Biochemist: The target is plastocyanin from Burkholderiaceae, and the binder is a nanobody.

Target sequence: MSWHAANLRRRGGPRIGPAWLAGALLASVCFAATVDASASPRTYVVSIEGMRFDPPRLTVHRGDKVVWTNRDPFPHTVSASSHAFDSRSIAANASWTHVVRRSGSYPYLCRFHPTMQGTLTVQ

Starting nanobody: EVQLVESGGGLVQPGRSLTLSCAASGFTDEDVQMGWYRQAPGKQRELVAAIWSKTVYKADSVKGRFTISRDNAKNSIYLQMNSLRPEDTALYYCAAYQFHNKFAYWGQGTQVTVSS

This is the structural model for those sequences.
């Protein structure tokens, strides 16, 4: 009578089953650690003030946003020499946003004040 | 058709004054930005002063010494340069924005030499 109960406990408990779940959980933990670096585009601000771009050199990644904010009383442009982007006139106290899509180095200037120059590097 | 003609450059001693003039023609837009640039030997061209409507910009290096002004009736801008220094020695260019071409137009330049 009691001998039968001991044998049923061995059959009723798939003790190897937790090994399957443990293996799956370990794999899930490994994959969860790999996702954070690619998830969030960033927004960068370049100030236009005193007839300068600040910062004059900026490095960003594909998918990021760059906002040029004109703090001068003069209109300005953000115009790439490659023609990859051109804000046209940015009025005093206005902003212009560009979403970067292609890697490369993009020298740009203000067409109204061509000695105002910057470089946007996209990785 | 756009022309910018500078005048008033010359050789002067330190501490003296000069007035540069720029006569513009061929523009049809009264709201044109204009300015003075300079290029010293071995240096990059730099903006000295600019004027648009009532607003003036002056580079820090010339504040208190240089004054830009505009006479719309004569289509001209001026640069009054006081207390001249040897480091002000440069080729001075008049510049204006032409909206049809999207580039600044440049004059030929007028030489200012400050030497004792």
């Amino acid at each position: 009578m009691s001998w039968h109960a001991a044998n049923l406990r061995r059959r009723g408990g798939p003790r190897i089953g937790p090994a399957w779940l443990a293996g799956a959980l370990l794999a899930s933990v490994c994959f969860a650690a790999t996702v954070d670096a690619s998830a969030s585009p960033r927004t960068y601000v370049v100030s236009i003030e005193g007839m300068r771009f600040d910062p004059p050199r900026l490095t960003v990644h594909r998918g990021d946003k760059v906002v040029w904010t004109n703090r001068d009383p003069f209109p300005h442009t953000v115009s790439a020499s490659s023609h990859a982007f051109d804000s046209r006139s940015i009025a005093a106290n206005a902003s212009w946003t560009h979403v970067v899509r292609r890697s490369g180095s993009y020298p740009y200037l203000c067409r109204f004040h061509p000695t105002m120059q910057g470089t946007l590097t996209v990785q | 058709e756009v022309q910018l003609v500078e005048s008033g450059g010359g050789l002067v001693q330190p501490g003296r004054s000069l007035t540069l003039s720029c006569a513009a023609s061929g523009f049809t837009d009264e709201d044109v930005q204009m300015g003075w640039y300079r290029q010293a030997p071995g240096k990059q061209r730099e903006l000295v002063a600019a004027i648009w409507s009532k607003t003036v910009y002056k580079a820090d290096s010339v504040k208190g010494r240089f004054t830009i002004s505009r006479d719309n009736a004569k289509n001209s801008i001026y640069l009054q340069m006081n207390s001249l220094r040897p480091e002000d020695t440069a080729l001075y260019y008049c510049a204006a924005y032409q909206f049809h071409n999207k580039f600044a137009y440049w004059g030929q330049g007028t030489q200012v030499t400050v030497s004792s």

Structural biologist: Every structure and every effect on binding discussed here is a computed prediction, not a measurement.

Biochemist: With residues numbered sequentially along each chain, the first round makes the nanobody swaps T55S/F103K. What happens?

Structural biologist: T55, in CDR2, rests against the target's P73 and F74, while F103, in CDR3, only grazes target R111. The variant ranks about level with the start, which remains the template, the best design so far. S55 keeps both contacts and hydrogen-bonds to the P73 backbone, K103 has no lasting contact, and binder Q33 shifts its packing from target F112 to H113. These small gains and losses may cancel out.

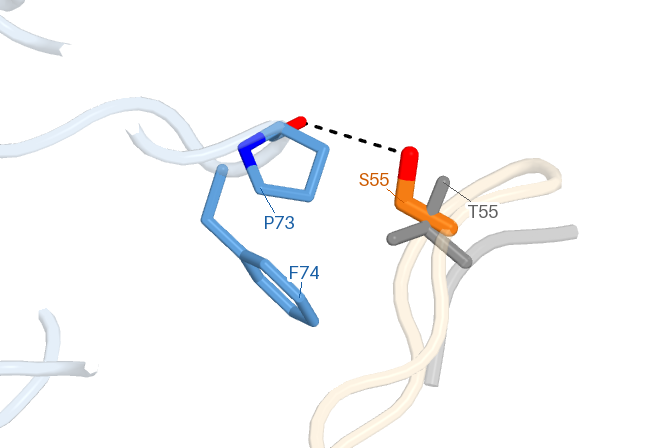
T55S beside target P73 and F74, with the old side chain gray, the new one orange and target residues blue. The close-ups each come from a single predicted structure, whose polar contacts are dashed; the text goes by what most predictions agree on, which may be fewer bonds.

Biochemist: What about Y57E/F103Y?

Structural biologist: Y57, in CDR2, lies against target G50, M51 and F74, and F103 is at the fringe, by target R111. This pair ranks far lower, and the nanobody can't be placed reliably. I suspect the cost lies in trading an aromatic ring for a charge beside nonpolar side chains, though the two swaps aren't separated.

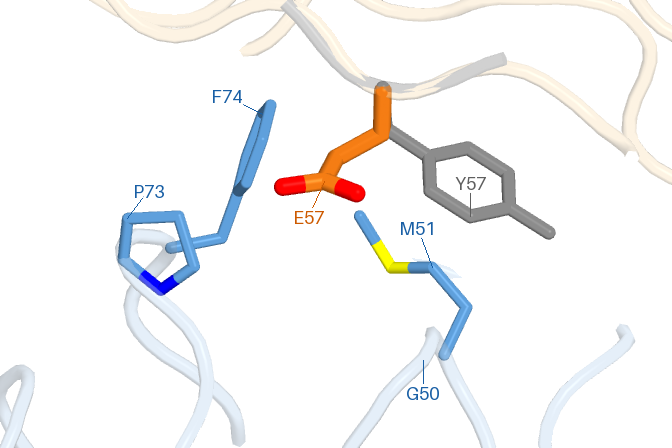
Y57E, overlaid on the template's pose, with target G50, M51, P73 and F74.

Biochemist: And I51V/Y57D, both in CDR2?

Structural biologist: Binder I51 just brushes target F74, while Y57 covers the G50, M51 and F74 patch. The result is a much poorer predicted binder with no dependable pose. Both rounds with an acid at 57 fare badly, which suggests the patch dislikes a carboxylate, although each includes another swap.

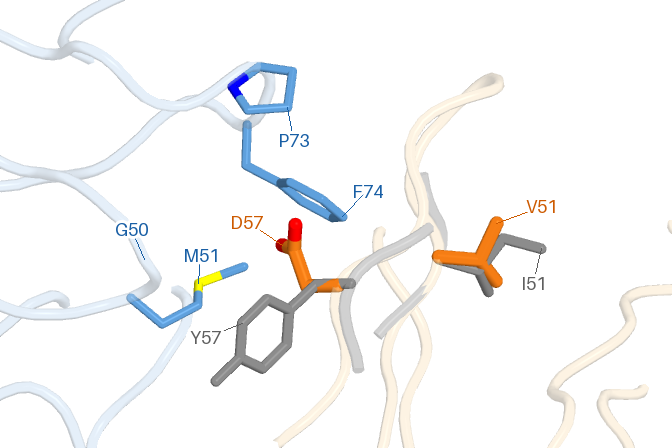
I51V/Y57D, overlaid on the template's pose, with target G50, M51, P73 and F74.

Biochemist: How does A50W/F103E do?

Structural biologist: A50, in CDR2, puts its methyl group against target F74, and F103 skims target R111. The design ranks lower, and its placement is uncertain. Tryptophan may be too bulky for the space alanine occupies, but the glutamate could also contribute.

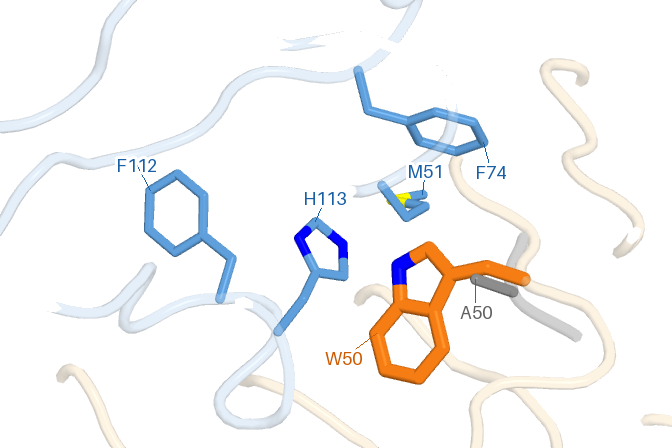
A50W among target M51, F74, F112 and H113.

Biochemist: What comes of V56W/A104Q?

Structural biologist: Both old residues are peripheral: V56 in CDR2 lightly touches target F74, as A104 in CDR3 does target R111 and P114. The modelled interface deteriorates sharply, leaving no trustworthy pose. Such faint contacts don't explain so large a drop. Perhaps the bigger side chains disturb the binder's own loops.

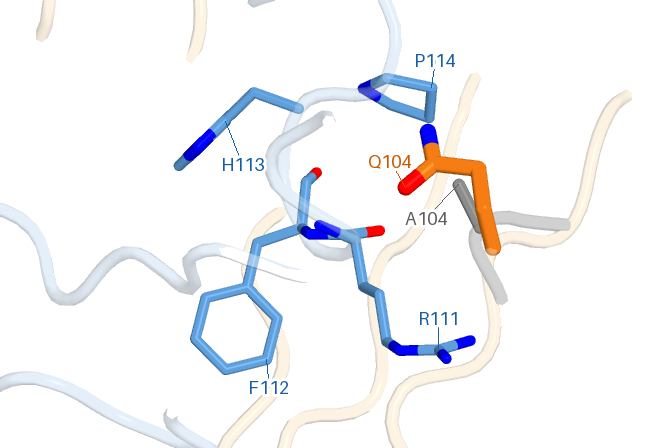
A104Q, overlaid on the template's pose, with target R111, F112, H113 and P114.

Biochemist: And Q33Y alone?

Structural biologist: Q33, in CDR1, sits against target P75 and F112 and hydrogen-bonds to H113. With tyrosine, the design ranks far lower, and the complex is too uncertain to read new contacts from. A rigid ring probably can't fit where the slender glutamine does while also reproducing its hydrogen bond.

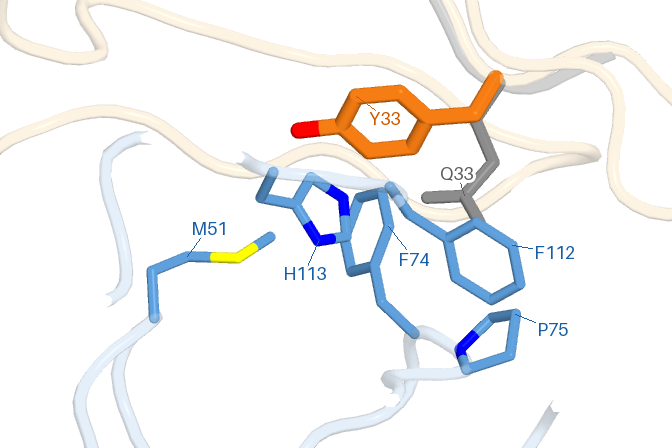
Q33Y, overlaid on the template's pose, with target M51, F74, P75, F112 and H113.

Biochemist: What does W52Y/V56L do?

Structural biologist: W52, in CDR2, leans on target F74 and P75, whereas V56 hardly reaches F74. Predicted binding is much poorer, with no well-defined arrangement of the partners. Each swap stays within a chemical class, so size and shape may be what matters, but this round can't apportion the loss.

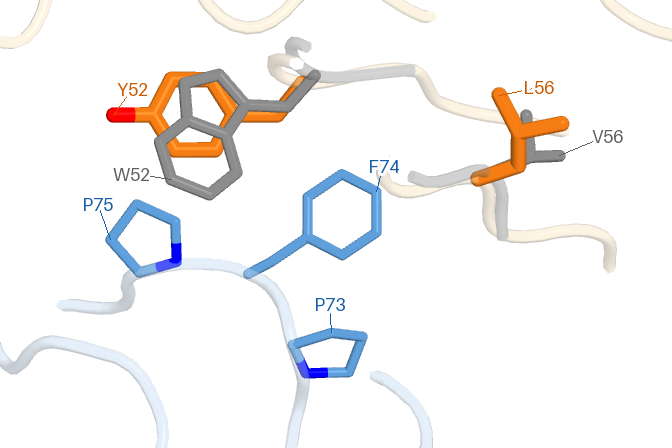
W52Y/V56L, overlaid on the template's pose, with target P73, F74 and P75.

Biochemist: How about Q33P?

Structural biologist: That replaces the glutamine touching target P75 and F112 and bonding to H113. It ranks far below the template, which is still the starting design, and no clear pose emerges. Proline's side chain can't make that hydrogen bond, and its ring may also distort the binder's backbone.

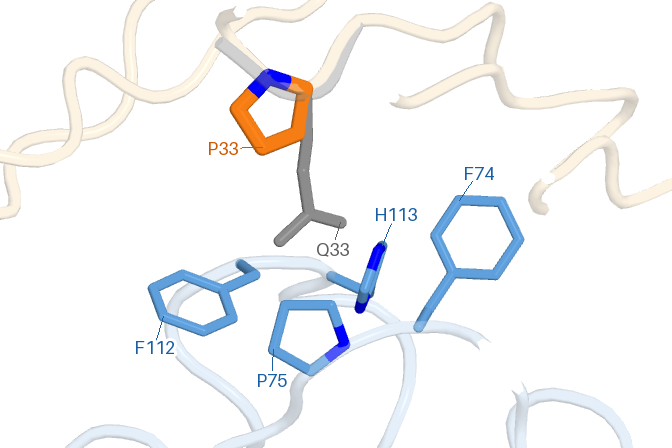
Q33P, overlaid on the template's pose, with target F74, P75, F112 and H113.

Biochemist: What happens with K102Y, in CDR3?

Structural biologist: K102 makes only glancing contact with target R111. The modelled interface improves, and this becomes the template. Y102 settles against target T77, R111 and F112, and binder F99 gains contact with target P75. The likely benefit is that a ring can lie along arginine and phenylalanine, where lysine brings a positive charge near another one.

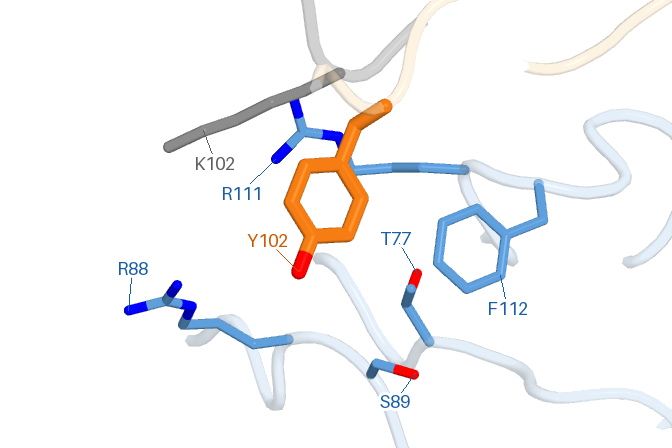
K102Y with target T77, R88, S89, R111 and F112.

Biochemist: On that template, what does W52Y do by itself?

Structural biologist: The tryptophan is the one resting on target F74 and P75. Replacing it gives a poorer predicted binder, so W52 stays. Tyrosine reaches the same residues, but its smaller ring probably covers them less fully than the indole does.

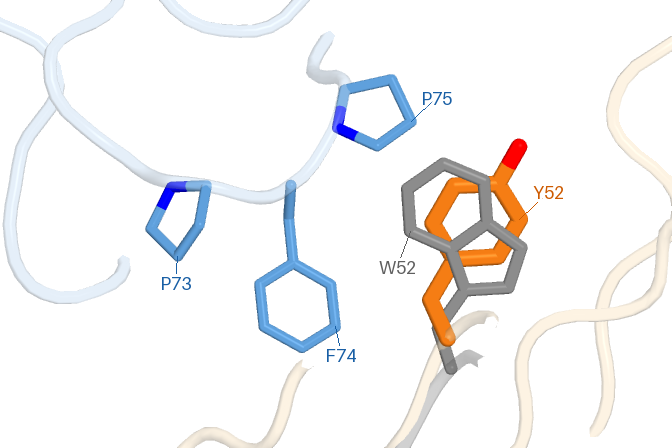
W52Y beside target P73, F74 and P75.

Biochemist: And Q33Y, now that Y102 is present?

Structural biologist: In this template, Q33 touches target F74 and still hydrogen-bonds to H113. Once more the design ranks far lower and has no reliable placement. The added CDR3 contacts apparently can't make up for losing glutamine's fit.

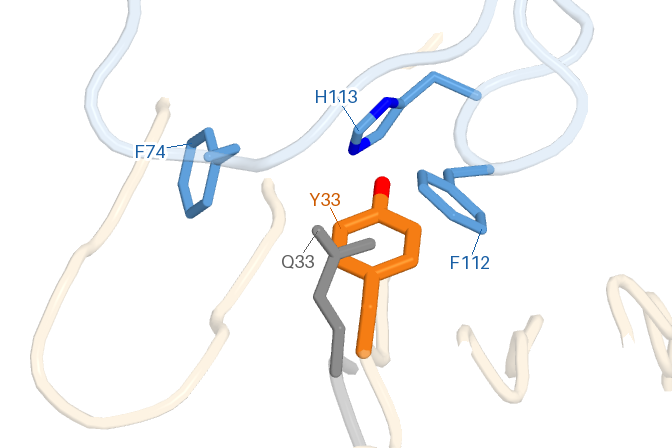
Q33Y with target F74, F112 and H113.

Biochemist: What about V56W/Y97G?

Structural biologist: V56 is at the edge of target F74, and Y97, in CDR3, presses on target F112 and P114. The modelled interface deteriorates badly, and the pose is unresolved. Glycine removes the side chain covering that nonpolar surface and may loosen the loop. However, V56W also features in an earlier steep drop, so either swap could be responsible.

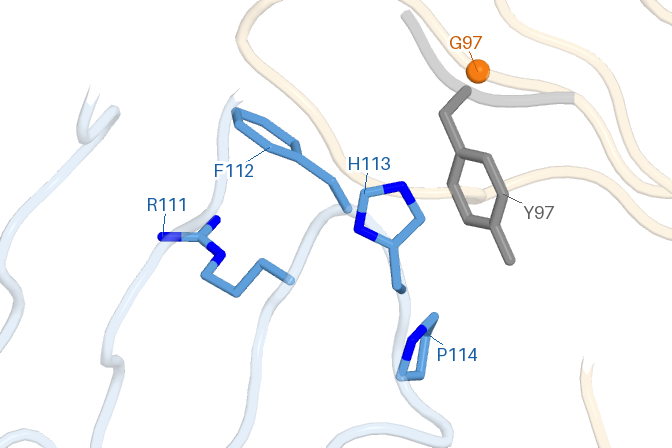
Y97G, overlaid on the template's pose, with target R111, F112, H113 and P114.

Biochemist: How does Q33Y/T55F fare?

Structural biologist: Q33 contacts target F74 and bonds to H113, and T55 meets target P73 and F74. This is a far poorer predicted binder, without a credible pose. Q33Y alone already causes a large drop, so the round says little about F55.

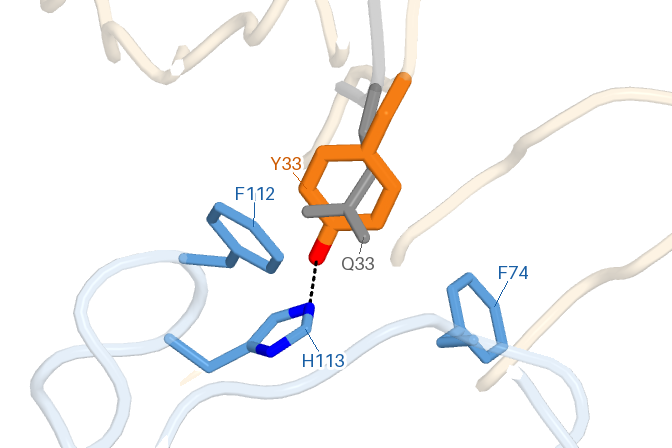
Q33Y, from the Q33Y/T55F pair, with target F74, F112 and H113.

Biochemist: And T55F/Y97L?

Structural biologist: T55 lies on target P73 and F74, and Y97 on target F112 and P114. The pair ranks far higher, so both swaps join K102Y in the template. F55 keeps the same partners, while L97 holds on to F112 but loses P114. Phenylalanine plausibly offers the proline and aromatic ring more nonpolar surface than threonine does, and leucine may sit comfortably against F112. Neither swap is isolated, so the credit belongs to the pair.

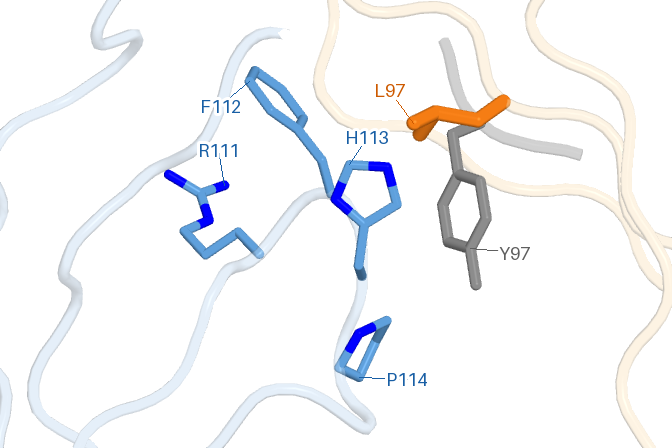
Y97L with target R111, F112, H113 and P114.

Biochemist: What follows from L97F/N101E, both in CDR3?

Structural biologist: L97 touches target F112, and N101 has no persistent partner. The variant ranks lower and isn't kept. F97 still meets F112, which E101 just grazes. Binder Q33 gains packing against target H113, and Y102 gains it against target R88 but loses a hydrogen bond to the target's S89 backbone. That loss or the new charge may matter, but I can't separate the swaps.

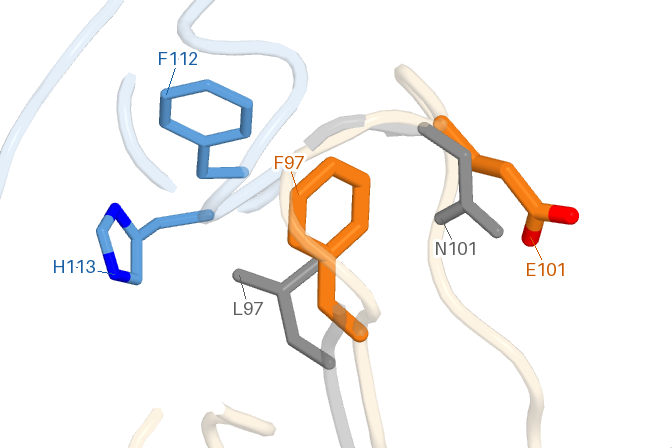
L97F/N101E near target F112 and H113.

Biochemist: And S53L/L97F?

Structural biologist: S53, in CDR2, makes no stable contact with the target, and L97 rests on target F112. This is a better predicted binder, and both swaps enter the template. F97 spans target F112 and P114, while L53 still has no regular partner. Binder Q33 gains packing on target H113, and Y102 loses it on target T77. The ring's wider reach may help, but L97F also appears in the previous, lower-ranked pair, so the accompanying swap seems to matter. The contacts don't reveal what L53 might add.

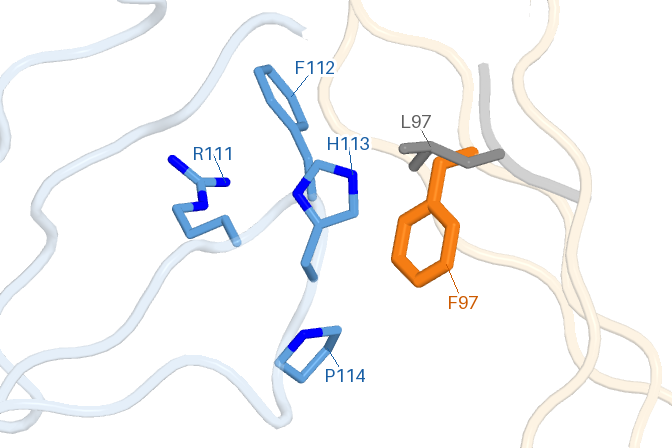
L97F with target R111, F112, H113 and P114.

Biochemist: What does Y102F do?

Structural biologist: Y102 now lies against target R88, R111 and F112, and hydrogen-bonds to R88 and the S89 backbone. The ranking is essentially unchanged, and the template keeps tyrosine. F102 gives up the hydrogen bonds but retains the packing and adds target T77. That suggests the ring supplies most of this position's value.

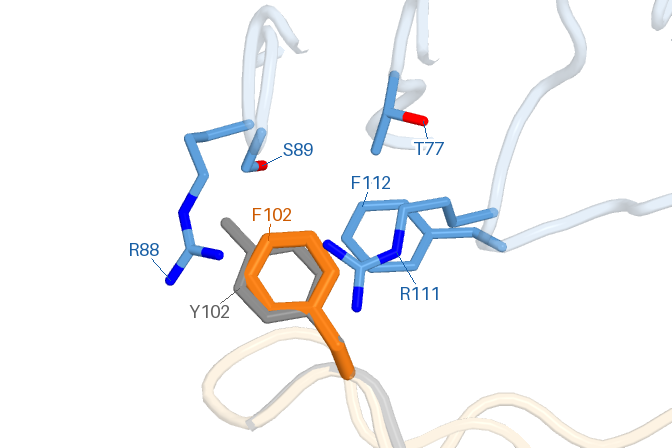
Y102F with target T77, R88, S89, R111 and F112.

Biochemist: How about W52I/F99Y?

Structural biologist: W52 covers target F74 and P75, and F99, in CDR3, bridges target P75 and F112. The modelled interface deteriorates greatly. Y99 keeps its partners, but I52 leaves P75 and meets target M51, F74 and H113. Binder Q33 and A50 lose their packing on F74, and Y57 loses target G50, though Y102 regains target T77. Removing the indole may let the surrounding interface slip, but the new hydroxyl at 99 could play a part.

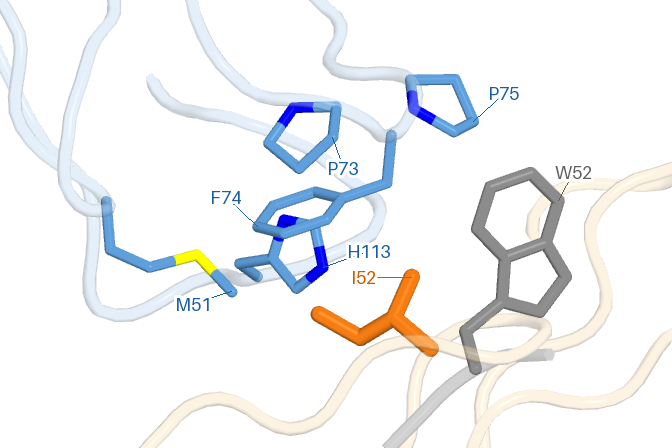
W52I with target M51, P73, F74, P75 and H113.

Biochemist: And W52L/Y102L?

Structural biologist: W52 sits on target F74 and P75, and Y102 on target R88, R111 and F112, with its hydrogen bonds to R88 and S89. The design ranks far lower, so the template stands. Both leucines keep the packing partners, the hydrogen bonds go, and binder W106 picks up target P114. Since Y102F sheds those bonds at little cost, lost aromatic surface at one or both positions is the likelier cause.

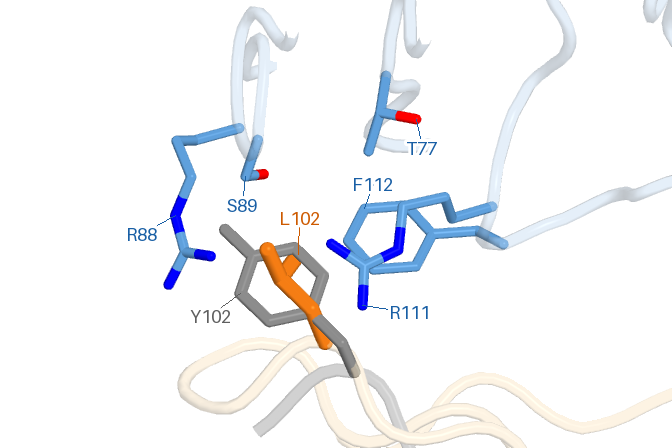
Y102L with target T77, R88, S89, R111 and F112.

Biochemist: Which design comes out best overall?

Structural biologist: The one carrying S53L/T55F/Y97F/K102Y. It ranks far higher than the start, and its interface is predicted with confidence.

Final sequence: EVQLVESGGGLVQPGRSLTLSCAASGFTDEDVQMGWYRQAPGKQRELVAAIWLKFVYKADSVKGRFTISRDNAKNSIYLQMNSLRPEDTALYYCAAFQFHNYFAYWGQGTQVTVSS

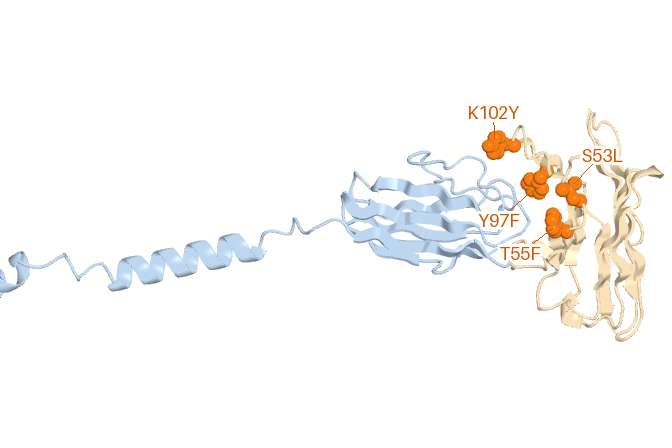
The whole final complex, with the target pale blue, the binder pale orange and side chains that differ from the start as orange spheres.

Biochemist: So what does this target want from a binder?

Structural biologist: The predictions favor aromatic cover over the target loops around F74 and F112. On the F74 side, that means tryptophan at binder position 52, against F74 and P75, and tyrosine at 57, against G50, M51 and F74. The best design also has phenylalanine at 55, though its benefit appears only in a pair, and a small alanine at 50.

On the F112 side, they favor a nonpolar side chain at binder position 97, leucine or phenylalanine depending on the other swaps, and a ring at 102, where the hydroxyl looks optional. Binder F99 bridges the two loops, and Q33 hydrogen-bonds to target H113. The framework adds contacts that no round tests: Y37 with target T115, L47 with target M51, and a salt bridge from D60 to target R52.

The predictions most clearly disfavor tyrosine or proline at 33 and a smaller side chain at 52. On the weaker evidence of paired swaps, they also argue against acids at 57, tryptophan at 50 or 56, and glycine at 97.